User: What chemical problem does this site pose? The target is a DUF6262 family protein from Aminobacterium, possibly a single domain of it, and the binder is a 94-residue minibinder.

Target sequence: MGDKQTTKKEKIELIQAVQEALKELKTSQQHIDFKAVSQKLGIARSTLYRNPIVREEITAAREASRATSTSLSELQEEIRHLKERVQKLEELSRQWEP

Starting binder: SRRIALAMIEAQIGILEEIERIARLTLRHLRRKLGPRSRTYRRLKREYERDAREAKRVLRALLRDPMSKTLHEAFIAALTRAFNSVVRIYRAAA

The two are predicted to dock like this:
């Protein structure tokens, strides 16, 4: 009875910890795989593999991360800076006399 | 001077490389959002690729005649078109 309650509580806590680690890896644009989650949490890879909910979440996050390595908000800022560089180049080109 | 012209071309090439990097990332987002068979995704991708190819064609000509102000202006215009294509992709992905 008590052993089953402790194990259920530990599984819920593991799932929550993994979800938090995945959120942090996504936010920082880091590579997402079982090694990265294992290192961030200090938990053996085998513990992650044995939990099917955790395994599915890490696998899904890894696939999503491979699809996009830089966030749209980061790209918006890079696009803004690039626009300024293109405009400056246009101005300099008008002033240049070969 | 030729040294100044080559320095300007180097800066323009740097901008092209950044446009290409940002284009790859924004197309990846758009593909994820709309799917690879989406007519909108395929159209915007094709438009960017056309603009990027034109920019590269003009760059090759400019490298053969680096003192040509006309080719410098043409390359900058081609860069601007490619950049505007990336903006359209970003807006569709956002």
């Amino acid at each position: 009875m008590g052993d089953k309650q402790t194990t259920k509580k530990e599984k819920i806590e593991l799932i929550q910890a993994v979800q938090e680690a995945l959120k942090e890896l996504k936010t920082s644009q880091q590579h997402i795989d079982f090694k990265a989650v294992s290192q961030k949490l200090g938990i053996a890879r085998s513990t992650l593999y044995r939990n099917p909910i955790v395994r599915e979440e890490i696998t899904a996050a890894r696939e999503a991360s491979r699809a996009t390595s830089t966030s749209l908000s980061e790209l918006q800022e890079e696009i803004r800076h690039l626009k300024e560089r293109v405009q400056k180049l246009e101005e300099l080109s008008r002033q240049w006399e070969p | 001077s030729r040294r100044i012209a080559l320095a300007m071309i180097e800066a323009q090439i740097g901008i092209l490389e950044e446009i290409e990097r940002i284009a790859r990332l924004t197309l990846r987002h758009l593909r994820r959002k709309l799917g690879p068979r989406s007519r909108t995704y395929r159209r915007l991708k094709r438009e960017y690729e056309r603009d990027a190819r034109e920019a590269k064609r003009v760059l090759r000509a400019l490298l053969r005649d680096p003192m040509s102000k006309t080719l410098h202006e043409a390359f900058i215009a081609a860069l601007t078109r490619a950049f505007n294509s990336v903006v359209r992709i970003y807006r569709a992905a956002a």

Reply: The target's helices mix leucines and isoleucines with many charged side chains, so a binder must cover greasy patches while accommodating the charges beside them. Every structure and outcome here is computed, not measured in a laboratory.

User: The first candidate has A5->G and E73->A. Binder A5 rests on target W96, and E73 grazes target S93. Is it predicted to bind more strongly?

Reply: No, about as well, so the parent stays. G5 only brushes W96, and A73 grazes target E97. Neither original side chain seems essential.

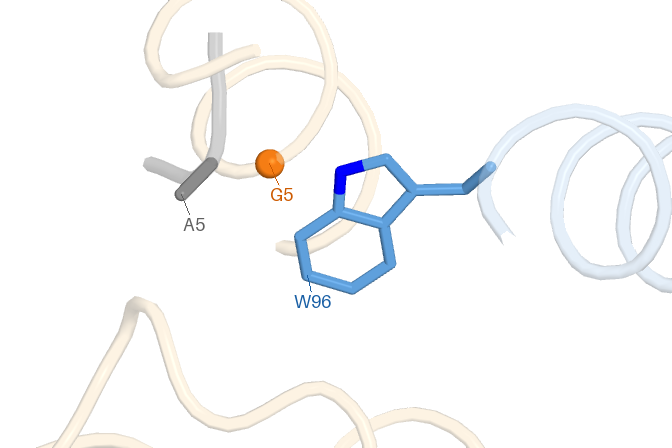
A5->G beside target W96, with the old binder overlaid on the new pose; old side chains are gray, new ones orange and target residues blue. Throughout, dashed lines are the polar contacts of just the one model drawn; some don't hold up in repeat predictions, and the text doesn't count them.

User: Take E10->D with F83->I. Binder E10 has no steady contact, while F83 lies against target I79, L82 and K83. Tighter, looser or the same?

Reply: Tighter in the prediction, and this becomes the parent. D10 forms a salt bridge with target R45, while I83 keeps L82 and K83 and trades I79 for V86. The new charge pair or the branched side chain's fit could be responsible.

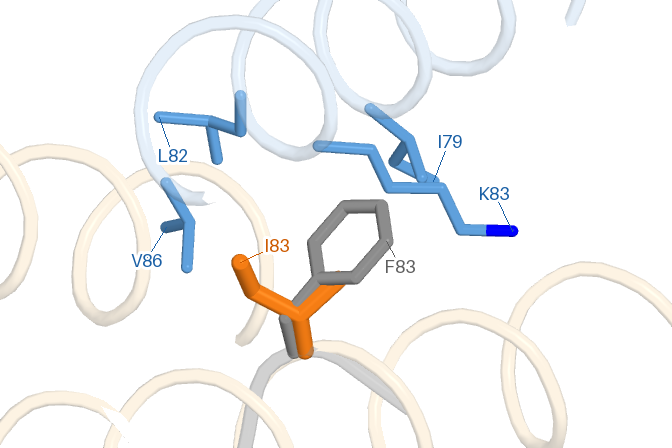
F83->I with target I79, L82, K83 and V86, the old binder overlaid on the new pose.

User: Are T26->I and I83->E an improvement? Binder T26 skims target L75, and I83 nestles against target L82, K83 and V86.

Reply: No, a predicted regression, so both are dropped. I26 packs against L75. E83 hydrogen-bonds to the K83 backbone but loses L82 and V86. A charge on that greasy patch is the likely cost, though it isn't tested alone.

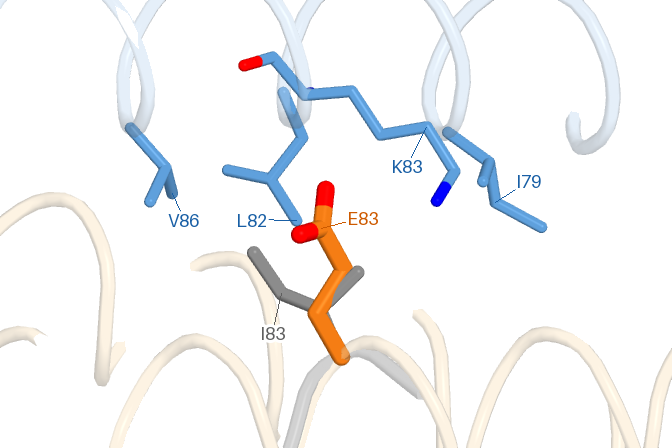
I83->E with target I79, L82, K83 and V86.

User: Do E17->D and L59->T make a better binder? Binder E17 touches target D33, F34 and K35 and pairs with R62; L59 leans on target Y49.

Reply: No, the prediction is no different, and the parent stays. Neither new residue holds a steady contact, which suggests the old contacts contribute little.

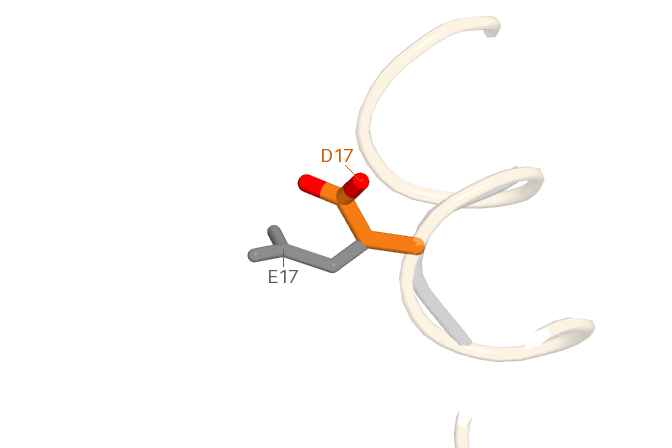
E17->D, the old binder overlaid on the new pose, with no target residue close enough to draw.

User: Binder L25 sits on target L75, and P66 grazes target W96. Does L25->P with P66->R bind more strongly?

Reply: No, predicted binding is similar, so neither is kept. P25 still meets L75, and R66 lands near the like charge of target R50. Proline usually strains a helix, and the contacts don't explain why it is tolerated.

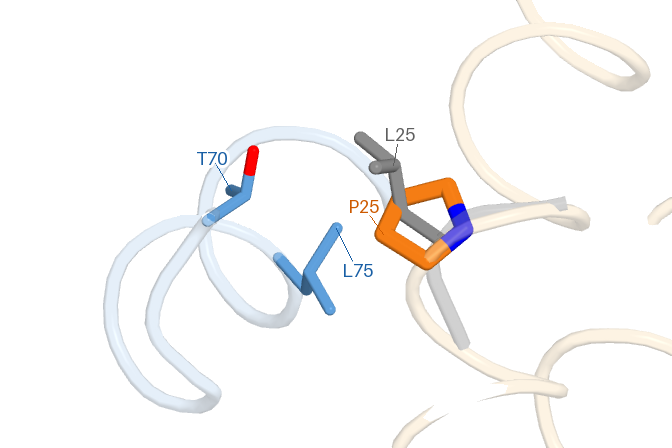
L25->P with target T70 and L75.

User: What is the verdict on E17->Q, at the glutamate that reaches target F34 and R62?

Reply: The same, as modelled, and the parent stays. Q17 has no steady contact. Like the aspartate, it suggests this parent can spare that salt bridge.

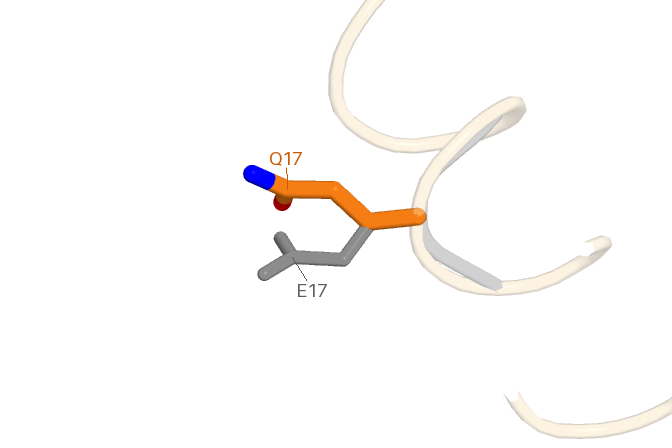
E17->Q, the old binder overlaid on the new pose, with no target residue in drawing range.

User: Binder R3 has no steady target contact. Is R3->E an improvement?

Reply: No, predicted binding is neither better nor worse, and it isn't kept. E3 also has no partner, which probably makes the charge reversal harmless.

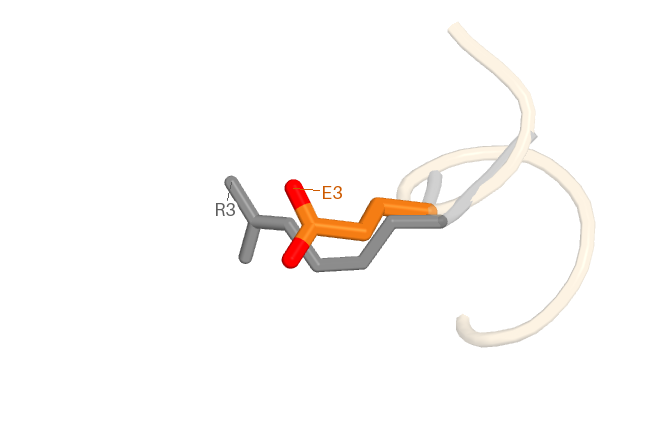
R3->E, with no target residue near enough to show.

User: Binder I22 fits among target L75, E78, I79 and L82, while R24 sits near the like charge of target R62. Do I22->H and R24->Q make a better binder?

Reply: No, a worse one by prediction, so the parent stays. H22 keeps those neighbors and hydrogen-bonds to E78, and Q24 hydrogen-bonds to target E63. A polar ring may suit this largely oily spot poorly, although losing the arginine could also matter.

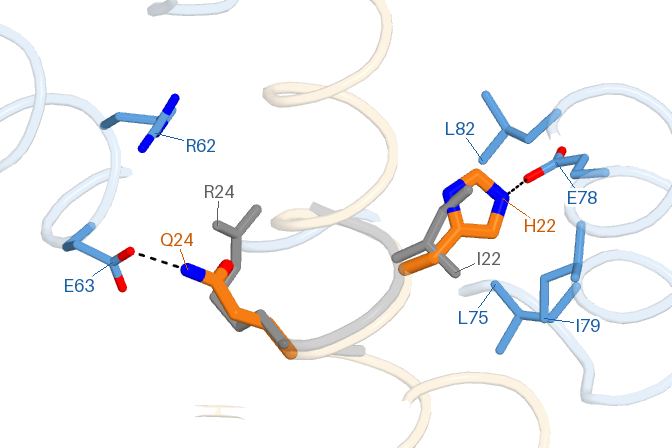
I22->H and R24->Q with target R62, E63, L75, E78, I79 and L82.

User: On the binder's second helix, L59 touches target Y49 and L63 touches target R50. Is L59->F with L63->F stronger?

Reply: No, it is expected to bind about as well, and isn't adopted. Both rings keep those partners, and F63 adds target S46. Extra bulk here apparently earns little.

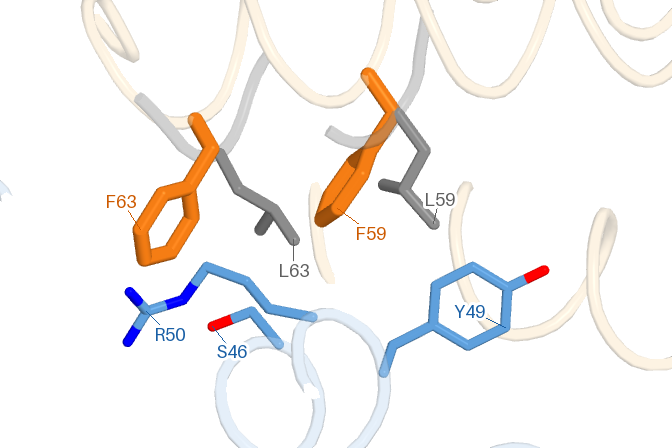
L59->F and L63->F with target S46, Y49 and R50.

User: Binder E20 pairs with target R62, and R32 has no steady partner. What is the verdict on E20->G with R32->K?

Reply: The same in the model, so the parent stays. Neither new residue holds a contact, and binder E17 also lets go of R62. These salt bridges look dispensable.

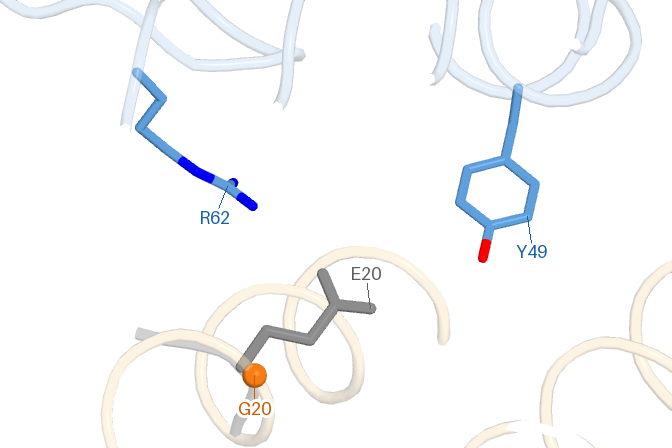
E20->G with target Y49 and R62.

User: Binder R21 forms a salt bridge with target E78. Is R21->L an improvement?

Reply: Yes, a predicted improvement, and it becomes the parent. L21 lies against target R62 and E63. Binder I13 and E17 gain contact with target Y49, and E17 pairs with R45. Charged side chains have nonpolar stems, and leucine plausibly covers these while letting the first helix settle against the target.

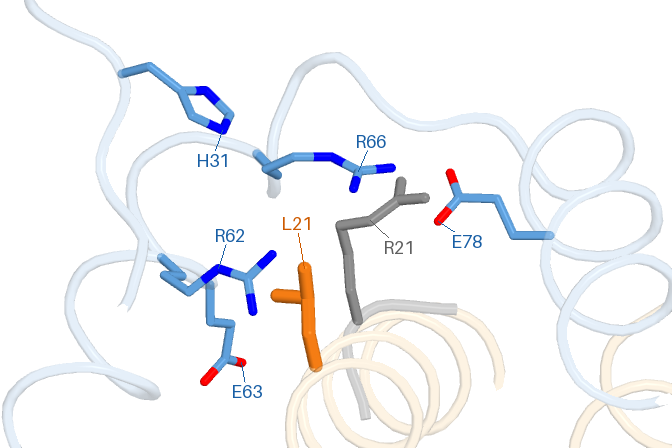
R21->L with target H31, R62, E63, R66 and E78.

User: Binder T26 skims target L75, and R60 has no steady contact. Do T26->V and R60->M make a better binder?

Reply: No, it computes as no different, and neither is kept. V26 packs against L75 and M60 brushes target R50, but small losses elsewhere may offset this.

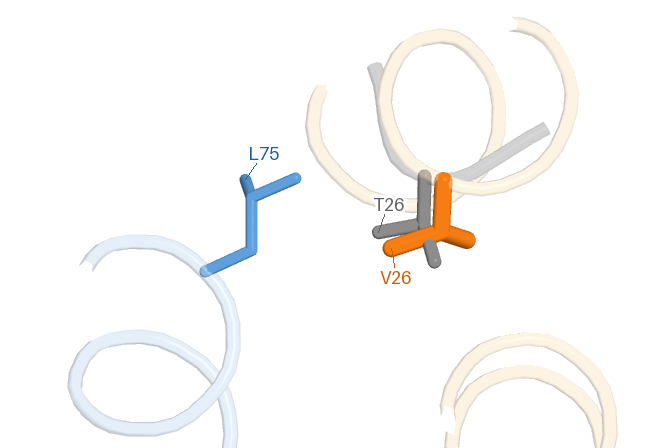
T26->V with target L75.

User: Binder E20 grazes target R55 and T59. K69 lies along target R94, W96 and P98, hydrogen-bonding to the R94 and W96 backbone. Is E20->Y with K69->L stronger?

Reply: No, it is predicted to be far weaker, and is dropped. Y20 rests on T59, L69 keeps only W96, and binder M67 loses W96 and P98. Leucine cannot replace lysine's hydrogen bonds, so the target's tail probably loses an anchor, though the tyrosine may share the blame.

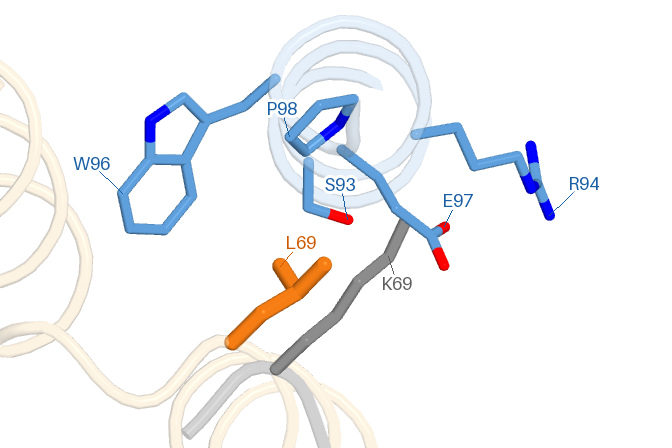
K69->L with target S93, R94, W96, E97 and P98.

User: Binder I15 contacts target R85, V86 and L89. Is I15->L tighter, looser or the same?

Reply: The same, by prediction, so I15 stays. L15 trades L89 for target L82. Either aliphatic shape seems to serve.

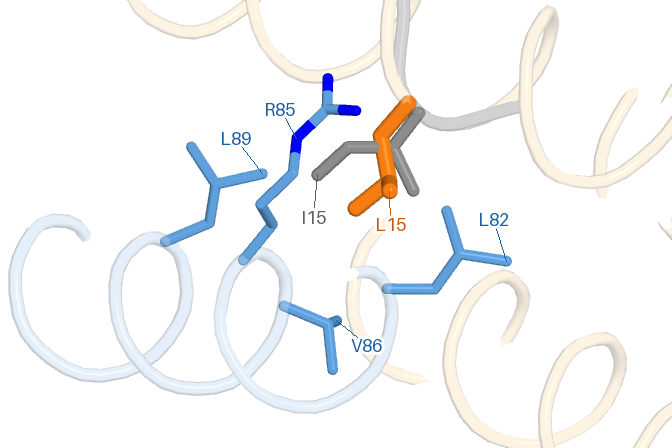
I15->L with target L82, R85, V86 and L89.

User: Binder R28 pairs with target E63 and rests on A67. Is R28->N an improvement?

Reply: No, a predicted regression, so R28 stays. N28 hydrogen-bonds to E63 but loses the salt bridge and the A67 contact. Arginine's charge and reach both plausibly matter.

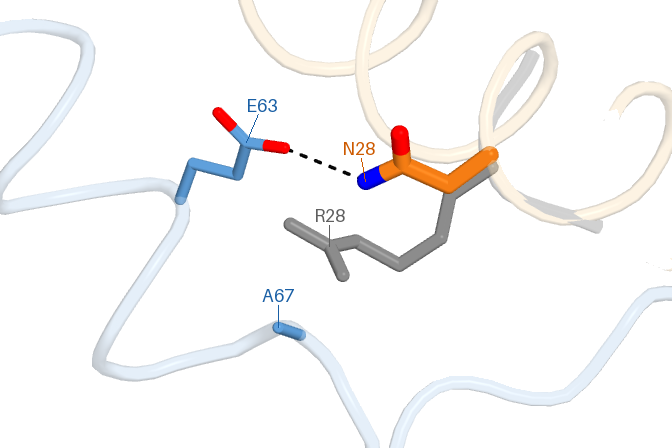
R28->N with target E63 and A67.

User: Does T26->V alone, where threonine skims target L75, make a better binder?

Reply: No, predicted binding is no different, and the parent stays. V26 again packs against L75, while binder L25 and H29 shed some contacts, perhaps cancelling any gain.

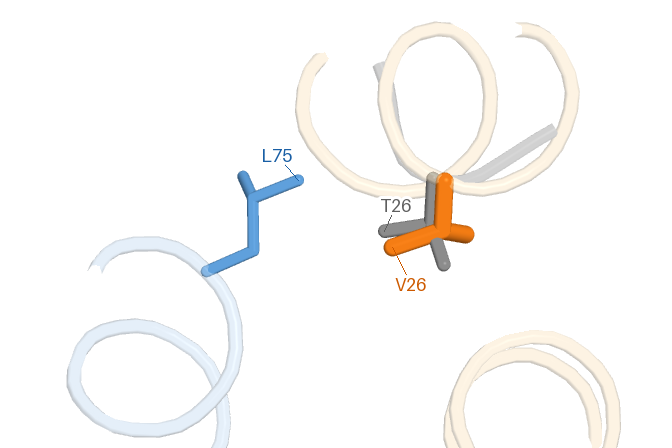
T26->V as a single substitution, with target L75.

User: Binder F75 makes no steady target contact. Is F75->M stronger?

Reply: No, it is modelled to bind about as well, and isn't kept. M75 doesn't engage the target either, which likely explains it.

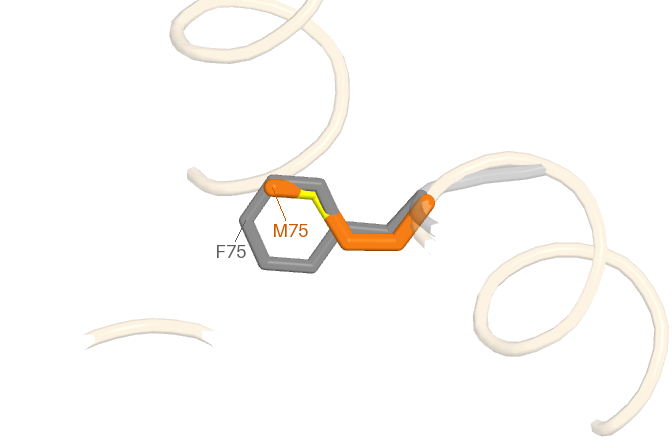
F75->M, with no target residue close enough to draw.

User: Which design is best overall?

Reply: The one carrying E10->D, R21->L and F83->I. It is predicted to bind far better than the start, with a confidently modelled interface.

Its sequence: SRRIALAMIDAQIGILEEIELIARLTLRHLRRKLGPRSRTYRRLKREYERDAREAKRVLRALLRDPMSKTLHEAFIAALTRAINSVVRIYRAAA

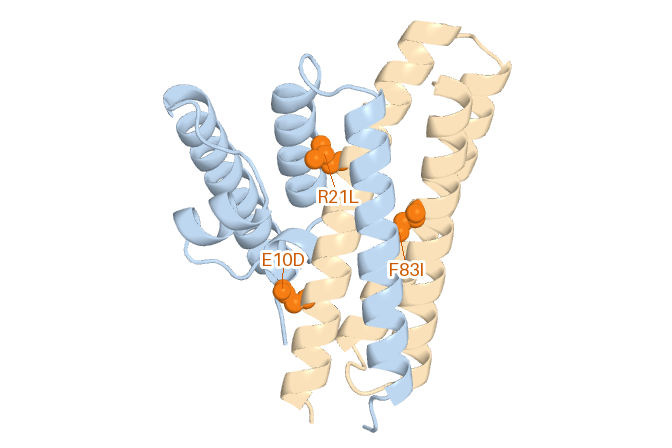
The final complex, with the target pale blue, the binder pale orange and side chains differing from the start as orange spheres.

User: What does this target want from a binder?

Reply: The predictions favor aliphatic side chains at binder positions 15, 22 and 83, along the target stripe from L75 to L89, and leucine at 21 against target R62 and E63. They favor a long positive side chain at 28 for target E63, and probably lysine at 69 for the backbone around target W96. Aspartate at 10 pairs with target R45, though its benefit is never separated from that of I83.

They argue against shortening R28 to asparagine and, from paired substitutions, against polar residues at 22 or 83 and leucine at 69. Extra bulk at 59 and 63 or more grease at 26 brings no predicted gain. Salt bridges need judging individually: those from 17 and 20 to target R62 appear expendable, and the one from 21 is better traded for packing.